# Reading a nanobody's interface with thioredoxin

The target is thioredoxin from Bacillales: MTIYHATDATFHKELQGEGLTVVNFWAPWCGPCRMFAPILEAYDATGSHDVKLIKVNVDENADTASQFGIMGIPATILFKNGEAVDKKVGVMSLEGLKQFVSQHQ

The starting binder is a nanobody (VHH): QLQLVESGGGLVQPGGSLRLSCEASGFTSSNGRDVWYRQAPGKQRELVAFITKHGSTVYADSVKGRFTISRDNAKNTVYLQMNSLRPEDTAIYYCAKWVDLSNRWLLYWGKGTPVTVSS

Predicted structure:
């Protein structure tokens, strides 16, 4: 499994497709974002082939952040078949992230 | 309760100057990052400048050398001094504040102040 780093130019294509996609919005200066990063890595390591993980740096990709009205980071948006179905702002535990995703599987 | 109010915008000739102010109220801490953004008609909102809690400043290349961001903590006010203004600086200018909370950073916006640079 691989965590994809999308840009304003690539985000729409990376989001296309069937299934669940977890998108994390972050910034390098954001301490809670740095705390959440290893949790995302741990979630990716659980090996689910059915869930795609995308990260978007809001400093470098203002268009994408604006498109989804990002007003807090870290922000996690769950997409199902390319459409947003849930959103959470703030750090989640690994178990919290698993539950956040599983309630839409 | 939490408010950011911009002032100081207006109409100015090319080569002129304006000073924008952003007064913060209801915030319990200056623990954050203060930012100026702008949005020209039909364009996307872009970063102009920011100042960190510790006073470090960053500017967009398009304004470097002409604009200066500063802060007066006693007045809870952030300023943007805009010199050598050009027609392409025409936009609505927004101040914004990123506030550090324990598990997230939150973004608050002002209402915007319009700046028009034209003959």
């Amino acid at each position: 499994m691989t965590i994809y780093h999308a840009t304003d130019a690539t985000f729409h294509k990376e989001l296309q497709g069937e299934g669940l996609t977890v998108v994390n919005f972050w910034a390098p200066w954001c301490g809670p974002c740095r705390m959440f990063a290893p949790i995302l890595e741990a979630y990716d390591a659980t090996g689910s082939h059915d869930v795609k993980l995308i990260k978007v740096n809001v400093d470098e990709n203002a268009d994408t952040a604006s498109q989804f009205g990002i007003m807090g980071i870290p922000a996690t948006i769950l997409f199902k078949n390319g459409e947003a179905v849930d959103k959470k702002v703030g750090v989640m535990s690994l178990e919290g992230l698993k539950q956040f995703v599983s309630q839409h599987q | 309760q939490l408010q950011l109010v911009e002032s100081g915008g207006g109409l100015v000739q090319p080569g002129g100057s304006l000073r924008l102010s952003c007064e913060a109220s209801g915030f319990t801490s200056s623990n954050g990052r203060d930012v100026w953004y702008r949005q020209a008609p039909g364009k996307q909102r872009e970063l102009v400048a920011f100042i960190t809690k510790h006073g470090s400043t960053v500017y967009a290349d398009s304004v470097k050398g002409r604009f200066t961001i500063s802060r007066d903590n006693a007045k809870n006010t952030v300023y943007l001094q805009m010199n050598s203004l050009r027609p392409e600086d025409t936009a609505i200018y927004y101040c914004a504040k990123w506030v550090d909370l324990s598990n997230r950073w939150l973004l608050y916006w002002g209402k915007g102040t319009p700046v028009t640079v034209s003959s």

The site includes the target's Trp29, Cys30 and Pro32, a largely nonpolar loop from Met71 to Pro74, and nearby Val89 and Gly90. Alongside lie Val58, Ala62 and the acidic Asp59 and Asp63. Numbering runs sequentially along each chain and follows no antibody scheme.

All structures here are computer models, and the binding effects are predicted from them rather than measured.

## Trial 1

Are the binder mutations Arg33Lys in CDR1 and Leu106Tyr and Leu107Phe in CDR3 likely to reinforce the interaction? No, they are predicted to undermine it. Neither this variant nor the start can be placed reliably on the target, so contacts cannot explain why.

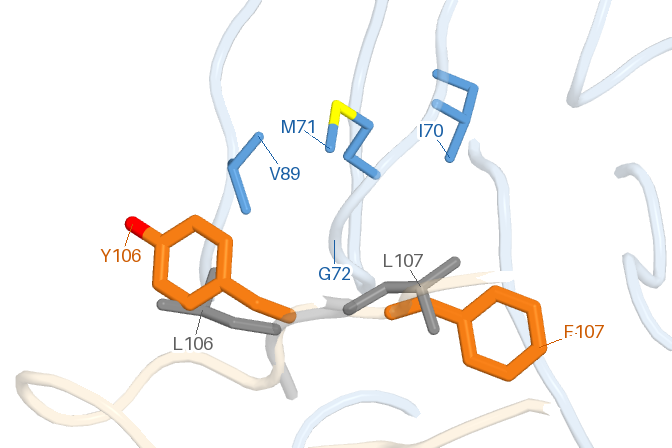
Leu106Tyr and Leu107Phe near target Met71, Gly72 and Val89, with old side chains gray, new ones orange and target residues blue. Here and below, any dashes link polar atoms that lie close in one sampled model; the text counts only contacts that most of the models share.

## Trial 2

With Trp105Leu in CDR3, is binding tightened or loosened? Tightened, by the look of the model, and this becomes the running best. A credible pose emerges, with Leu105 against target Trp29, Cys30, Pro32 and Ile73 and its backbone hydrogen-bonded to that of Ile73. In this version of the loop, the smaller hydrophobic side chain may settle more easily.

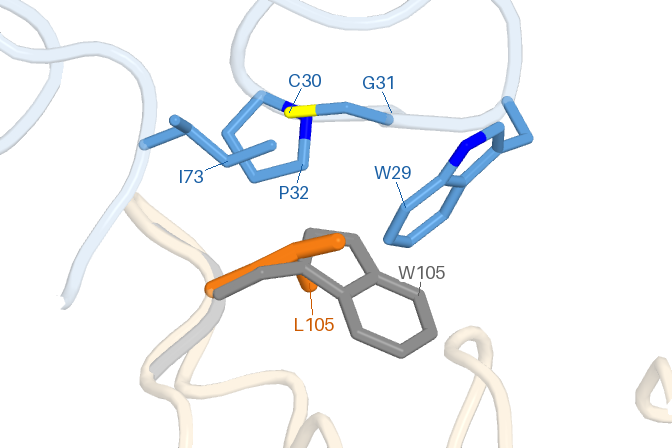
Trp105Leu beside target Trp29, Cys30, Pro32 and Ile73.

## Trial 3

True or false: Trp98Arg in CDR3 would boost affinity? False; predicted affinity falls sharply. Trp98 rests against target Trp29, Gly72 and Ile73, while the variant has no dependable pose. A charged, flexible side chain probably substitutes poorly for a broad ring on this nonpolar surface.

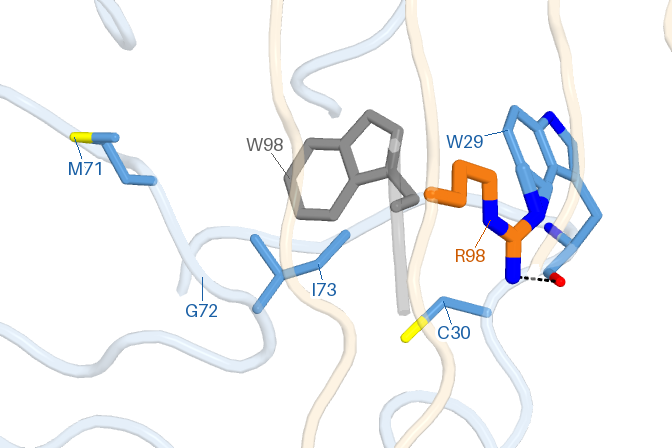
Trp98Arg near target Trp29, Gly72 and Ile73.

## Trial 4

Do Arg33Met, Asn103Trp and Leu105Trp bring stronger binding than the running best? No, modelled binding weakens greatly, and the pose becomes uncertain. Beforehand, Arg33 lies against target Trp29 and forms a salt bridge with Asp59, while CDR3's Asn103 touches target Val91 and shares a backbone hydrogen bond with it. Disturbing these contacts or reversing the earlier gain at 105 could each contribute.

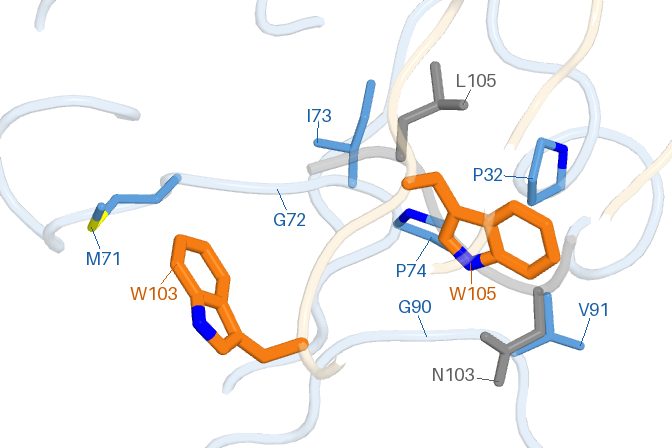
Leu105Trp and Asn103Trp near target Pro32, Ile73 and Val91.

## Trial 5

Does Leu105Lys improve binding? No, it makes predicted binding far worse. Leucine's fit against target Trp29, Cys30, Pro32 and Ile73 gives way to an unresolved pose, plausibly because burying lysine's charge there is costly.

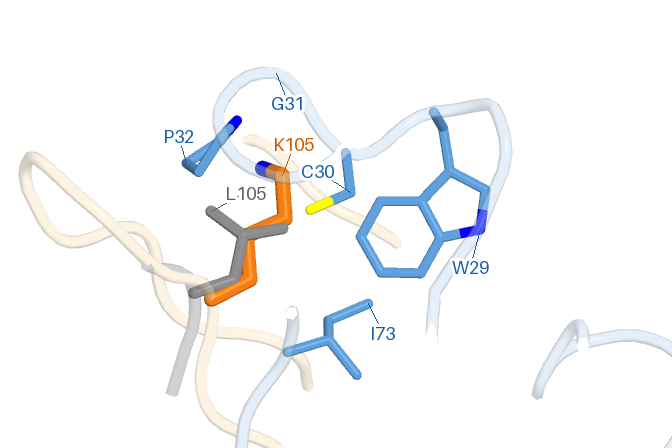
Leu105Lys beside target Trp29, Cys30, Pro32 and Ile73.

## Trial 6

Is the interaction likely to be reinforced by Asn31Ile, Arg33Ile and Trp98Ile? No, it is predicted to be badly undermined. All three original residues meet target Trp29, though CDR1's Asn31 only grazes it. Isoleucine offers neither Arg33's charge nor Trp98's flat ring, which may be why no clear pose remains.

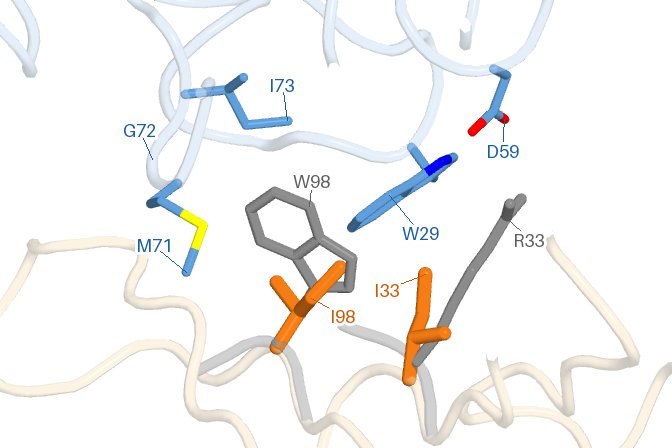
Trp98Ile and Arg33Ile, laid onto the earlier design's pose, near target Trp29, Asp59 and Ile73.

## Trial 7

With Lys53Ser, Arg104Val and Leu105Val, is binding tightened or loosened? Seemingly neither in the model, so the running best stands. Position 53 in CDR2 makes no lasting contact either way. In CDR3, residue 104 trades target Val89 for Gly72 and Ile73 while keeping Gly90. Val105 retains the backbone bond to Ile73 but stops packing against it. Gains and losses may cancel.

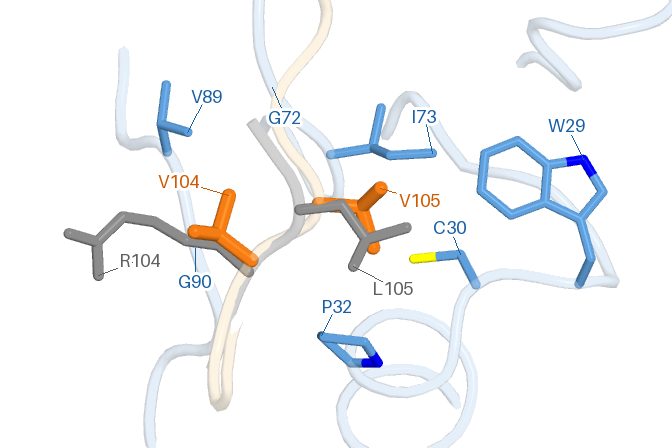
Leu105Val and Arg104Val near target Trp29, Ile73 and Val89.

## Trial 8

Do His54Gly, Arg104Val and Leu105Trp bring about stronger binding? Yes, stronger binding is predicted, and all three carry forward. Position 54 in CDR2 stays off the target. Val104 meets target Gly72 and Ile73 in place of Val89 and Gly90, while Trp105 covers Trp29, Cys30 and Pro32 and keeps the backbone bond.

The binder's framework gains contacts with target Ala62 and Asp63, although the Asp59 salt bridge and Val91 hydrogen bond disappear. Tryptophan's value at 105 apparently depends on its neighbors.

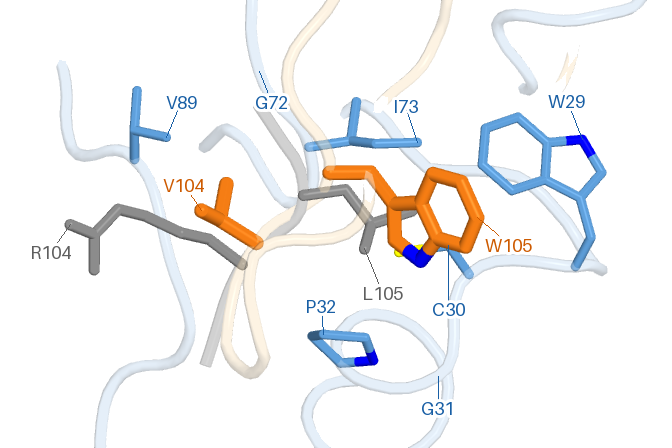
Leu105Trp and Arg104Val near target Trp29, Pro32, Gly72 and Ile73.

## Trial 9

True or false: Trp98Phe, Val104Phe and Leu107Ser would raise affinity? False; computed affinity drops steeply, with no trustworthy pose. The mutations shrink the ring facing target Trp29, add bulk by Gly72 and Ile73, and remove the leucine lying against Met71. Their separate costs are unknown.

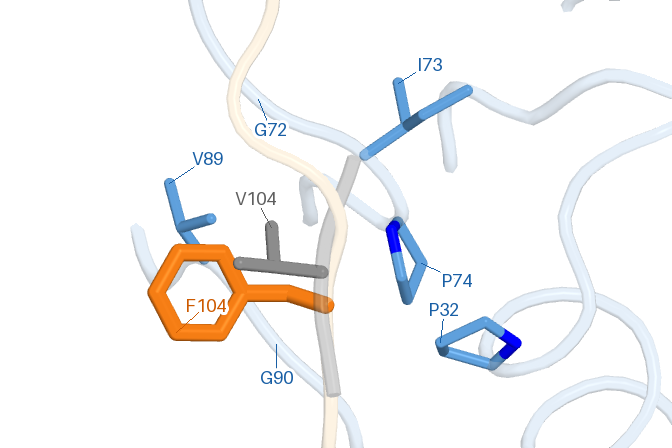
Val104Phe near target Gly72, Ile73 and Val89.

## Trial 10

Do the binder mutations Val58Asn in CDR2 and Leu101Gly in CDR3 improve binding? Yes, by a large predicted margin, and both are kept. Neither position holds a steady contact before or after, and the only addition is framework Leu47 against target Asp59. Glycine might let CDR3 bend more favorably, but the contacts leave the gain largely unexplained.

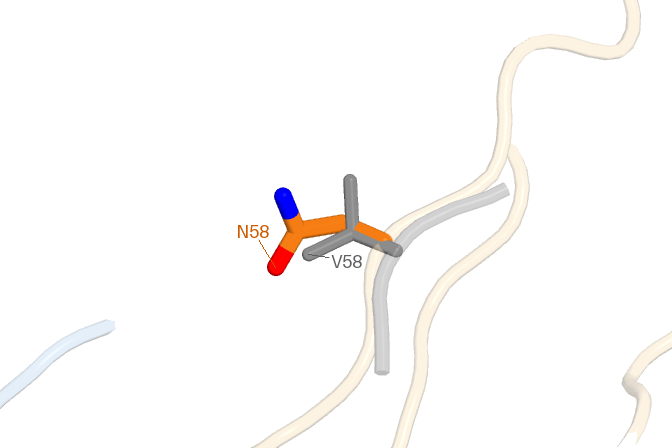
The binder's Val58Asn, with no target residue close enough to draw.

## Trial 11

Are Asn103Asp, Leu106Trp and Leu107Arg likely to reinforce the interaction? Yes, according to the prediction, and they join the running best. Residue 103 still only skims the target. Where Leu106 brushed target Met71 and Gly72, Trp106 packs against both and Val89.

Arg107 preserves a backbone bond with Met71 and also reaches target Val58, touching it and hydrogen-bonding to its backbone. Greater reach at 106 and 107 plausibly helps, though this trial isolates neither.

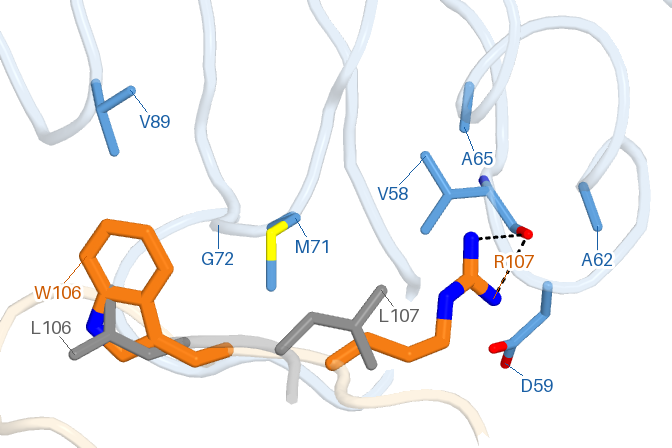
Leu107Arg and Leu106Trp near target Val58, Met71, Gly72 and Val89.

## Trial 12

With Arg33Trp, Trp98Leu and Val104Ile, is binding tightened or loosened? Greatly loosened, the model suggests, and the pose is no longer secure. Both Arg33 and Trp98 lean on target Trp29, while Val104 fits against Gly72, Ile73 and Val89. Losing the ring at 98 is one possible cause among the three.

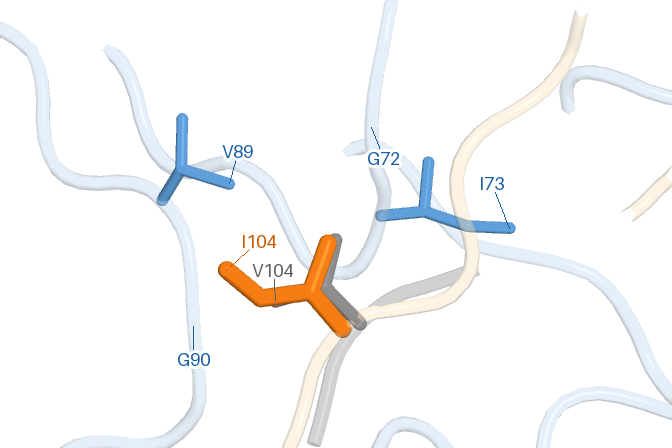
Val104Ile near target Gly72, Ile73 and Val89.

## Trial 13

True or false: Trp98Tyr, Asp103Tyr and Trp105Ile would boost affinity? False; expected affinity goes far down. Tyr98 keeps target Trp29 but loses Val58 and Ile73, and binder Tyr37 and Arg107 lose their hydrogen bonds to the backbones of target Asp59 and Val58. Ile105 preserves tryptophan's contacts and Tyr103 engages target Met35 and Val91, apparently without making up the difference.

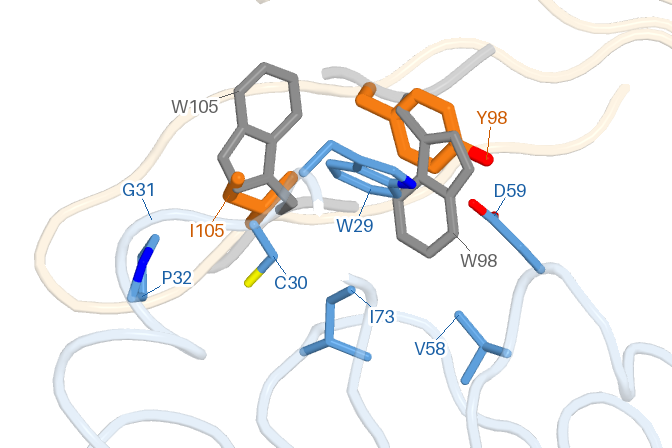
Trp105Ile and Trp98Tyr near target Trp29, Pro32, Val58 and Ile73.

## Trial 14

Does Arg107Gln give stronger binding than the running best? No, predicted binding is much weaker. Glutamine keeps the backbone bond with target Met71 but loses both interactions with target Val58, probably because it is shorter. Binder Tyr108 also leaves Met71, and a new salt bridge from framework Arg45 to target Asp63 does not compensate.

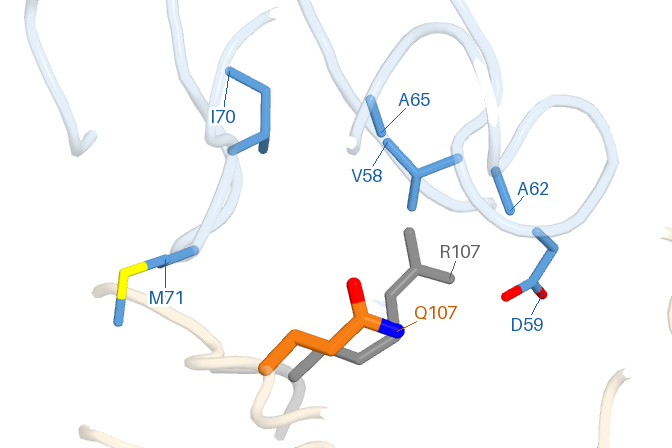
Arg107Gln near target Val58, Asp59 and Met71.

## Trial 15

Do Asp103Asn and Val104Leu improve binding? No, they make computed binding worse. Residue 103 remains marginal, while Leu104 only brushes target Gly72, Ile73 and Val89, where valine sat closely. Leucine's shape may fit less well, though the lost charge at 103 could also matter.

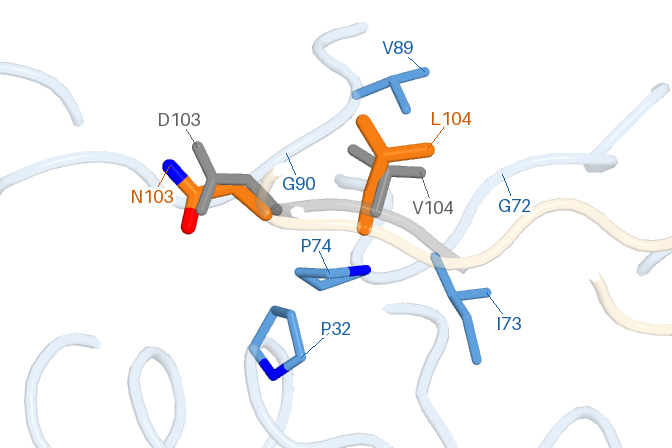
Val104Leu and Asp103Asn near target Pro32, Gly72, Ile73 and Val89.

## Trial 16

Is Trp98Val likely to reinforce the interaction? No, the model has it severely undermined. Valine holds none of tryptophan's contacts with target Trp29, Val58 and Ile73, and the framework contacts rearrange. This lone mutation suggests that position 98 needs size as well as hydrophobicity.

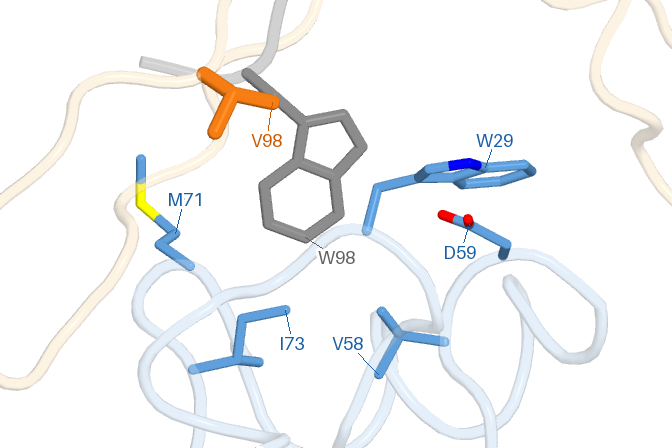
Trp98Val near target Trp29, Val58 and Ile73.

## Trial 17

With Arg33Lys and Arg107Asn, is binding tightened or loosened? Much loosened in the prediction, with no well-defined pose. Lysine keeps the charge but lacks the flat guanidinium group that may suit target Trp29. Asparagine, like glutamine, is probably too short to reach target Val58.

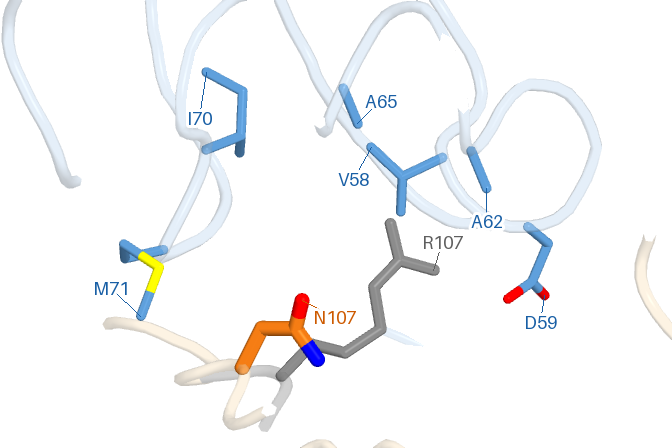
Arg107Asn near target Val58, Asp59 and Met71.

## Trial 18

True or false: Trp98Arg, Asp103Ile and Trp106Leu would increase affinity? False; predicted affinity plunges, and the binder's placement is uncertain. Asp103 has little contact to lose, but the two tryptophans together cover target Trp29, Val58, Met71 through Ile73, and Val89. Trp98Arg was damaging alone earlier and may account for much of this.

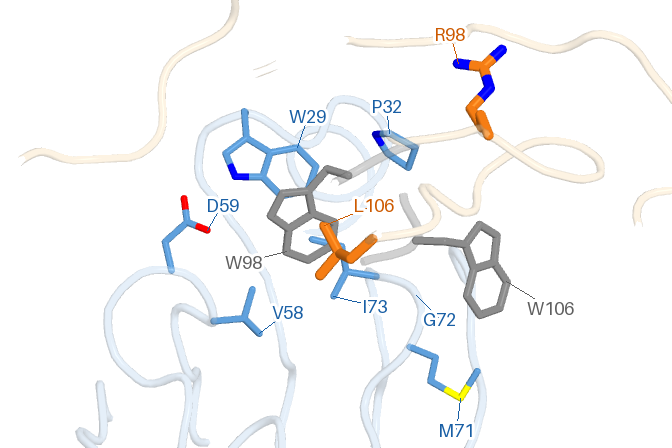
Trp106Leu and Trp98Arg near target Trp29, Val58, Met71 and Ile73.

## What the target asks of a binder

The best design overall comes from trial 11: QLQLVESGGGLVQPGGSLRLSCEASGFTSSNGRDVWYRQAPGKQRELVAFITKGGSTNYADSVKGRFTISRDNAKNTVYLQMNSLRPEDTAIYYCAKWVDGSDVWWRYWGKGTPVTVSS

It differs from the start by His54Gly, Val58Asn, Leu101Gly, Asn103Asp, Arg104Val, Leu106Trp and Leu107Arg. Its interface is confidently modelled, and its predicted binding is far better.

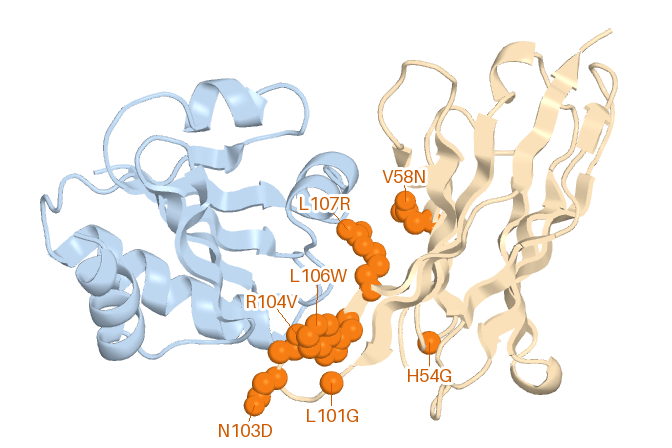
The final complex, with the target pale blue, the binder pale orange and side chains that differ from the start as orange spheres.

The predictions favor a CDR3 that covers the target's nonpolar surface and pairs with the backbone at Met71 and Ile73. They prefer tryptophan at binder position 98, spanning target Trp29, Val58 and Ile73, and arginine at 107, reaching target Val58. Position 105 suits a hydrophobic residue, with the best size depending on context.

Compact Val104, broad Trp106 and Arg33 beside target Trp29 are also favored, as is the noncontacting pair Asn58 and Gly101, though this evidence comes from combined mutations. Framework Tyr37, Gln44, Arg45, Leu47 and Trp109 extend the interface around target Asp59, Ala62 and Asp63.

The predictions argue against a charge at 98 or 105, a smaller side chain at 98 or 107 and, more tentatively, replacing Val104 with something bulkier.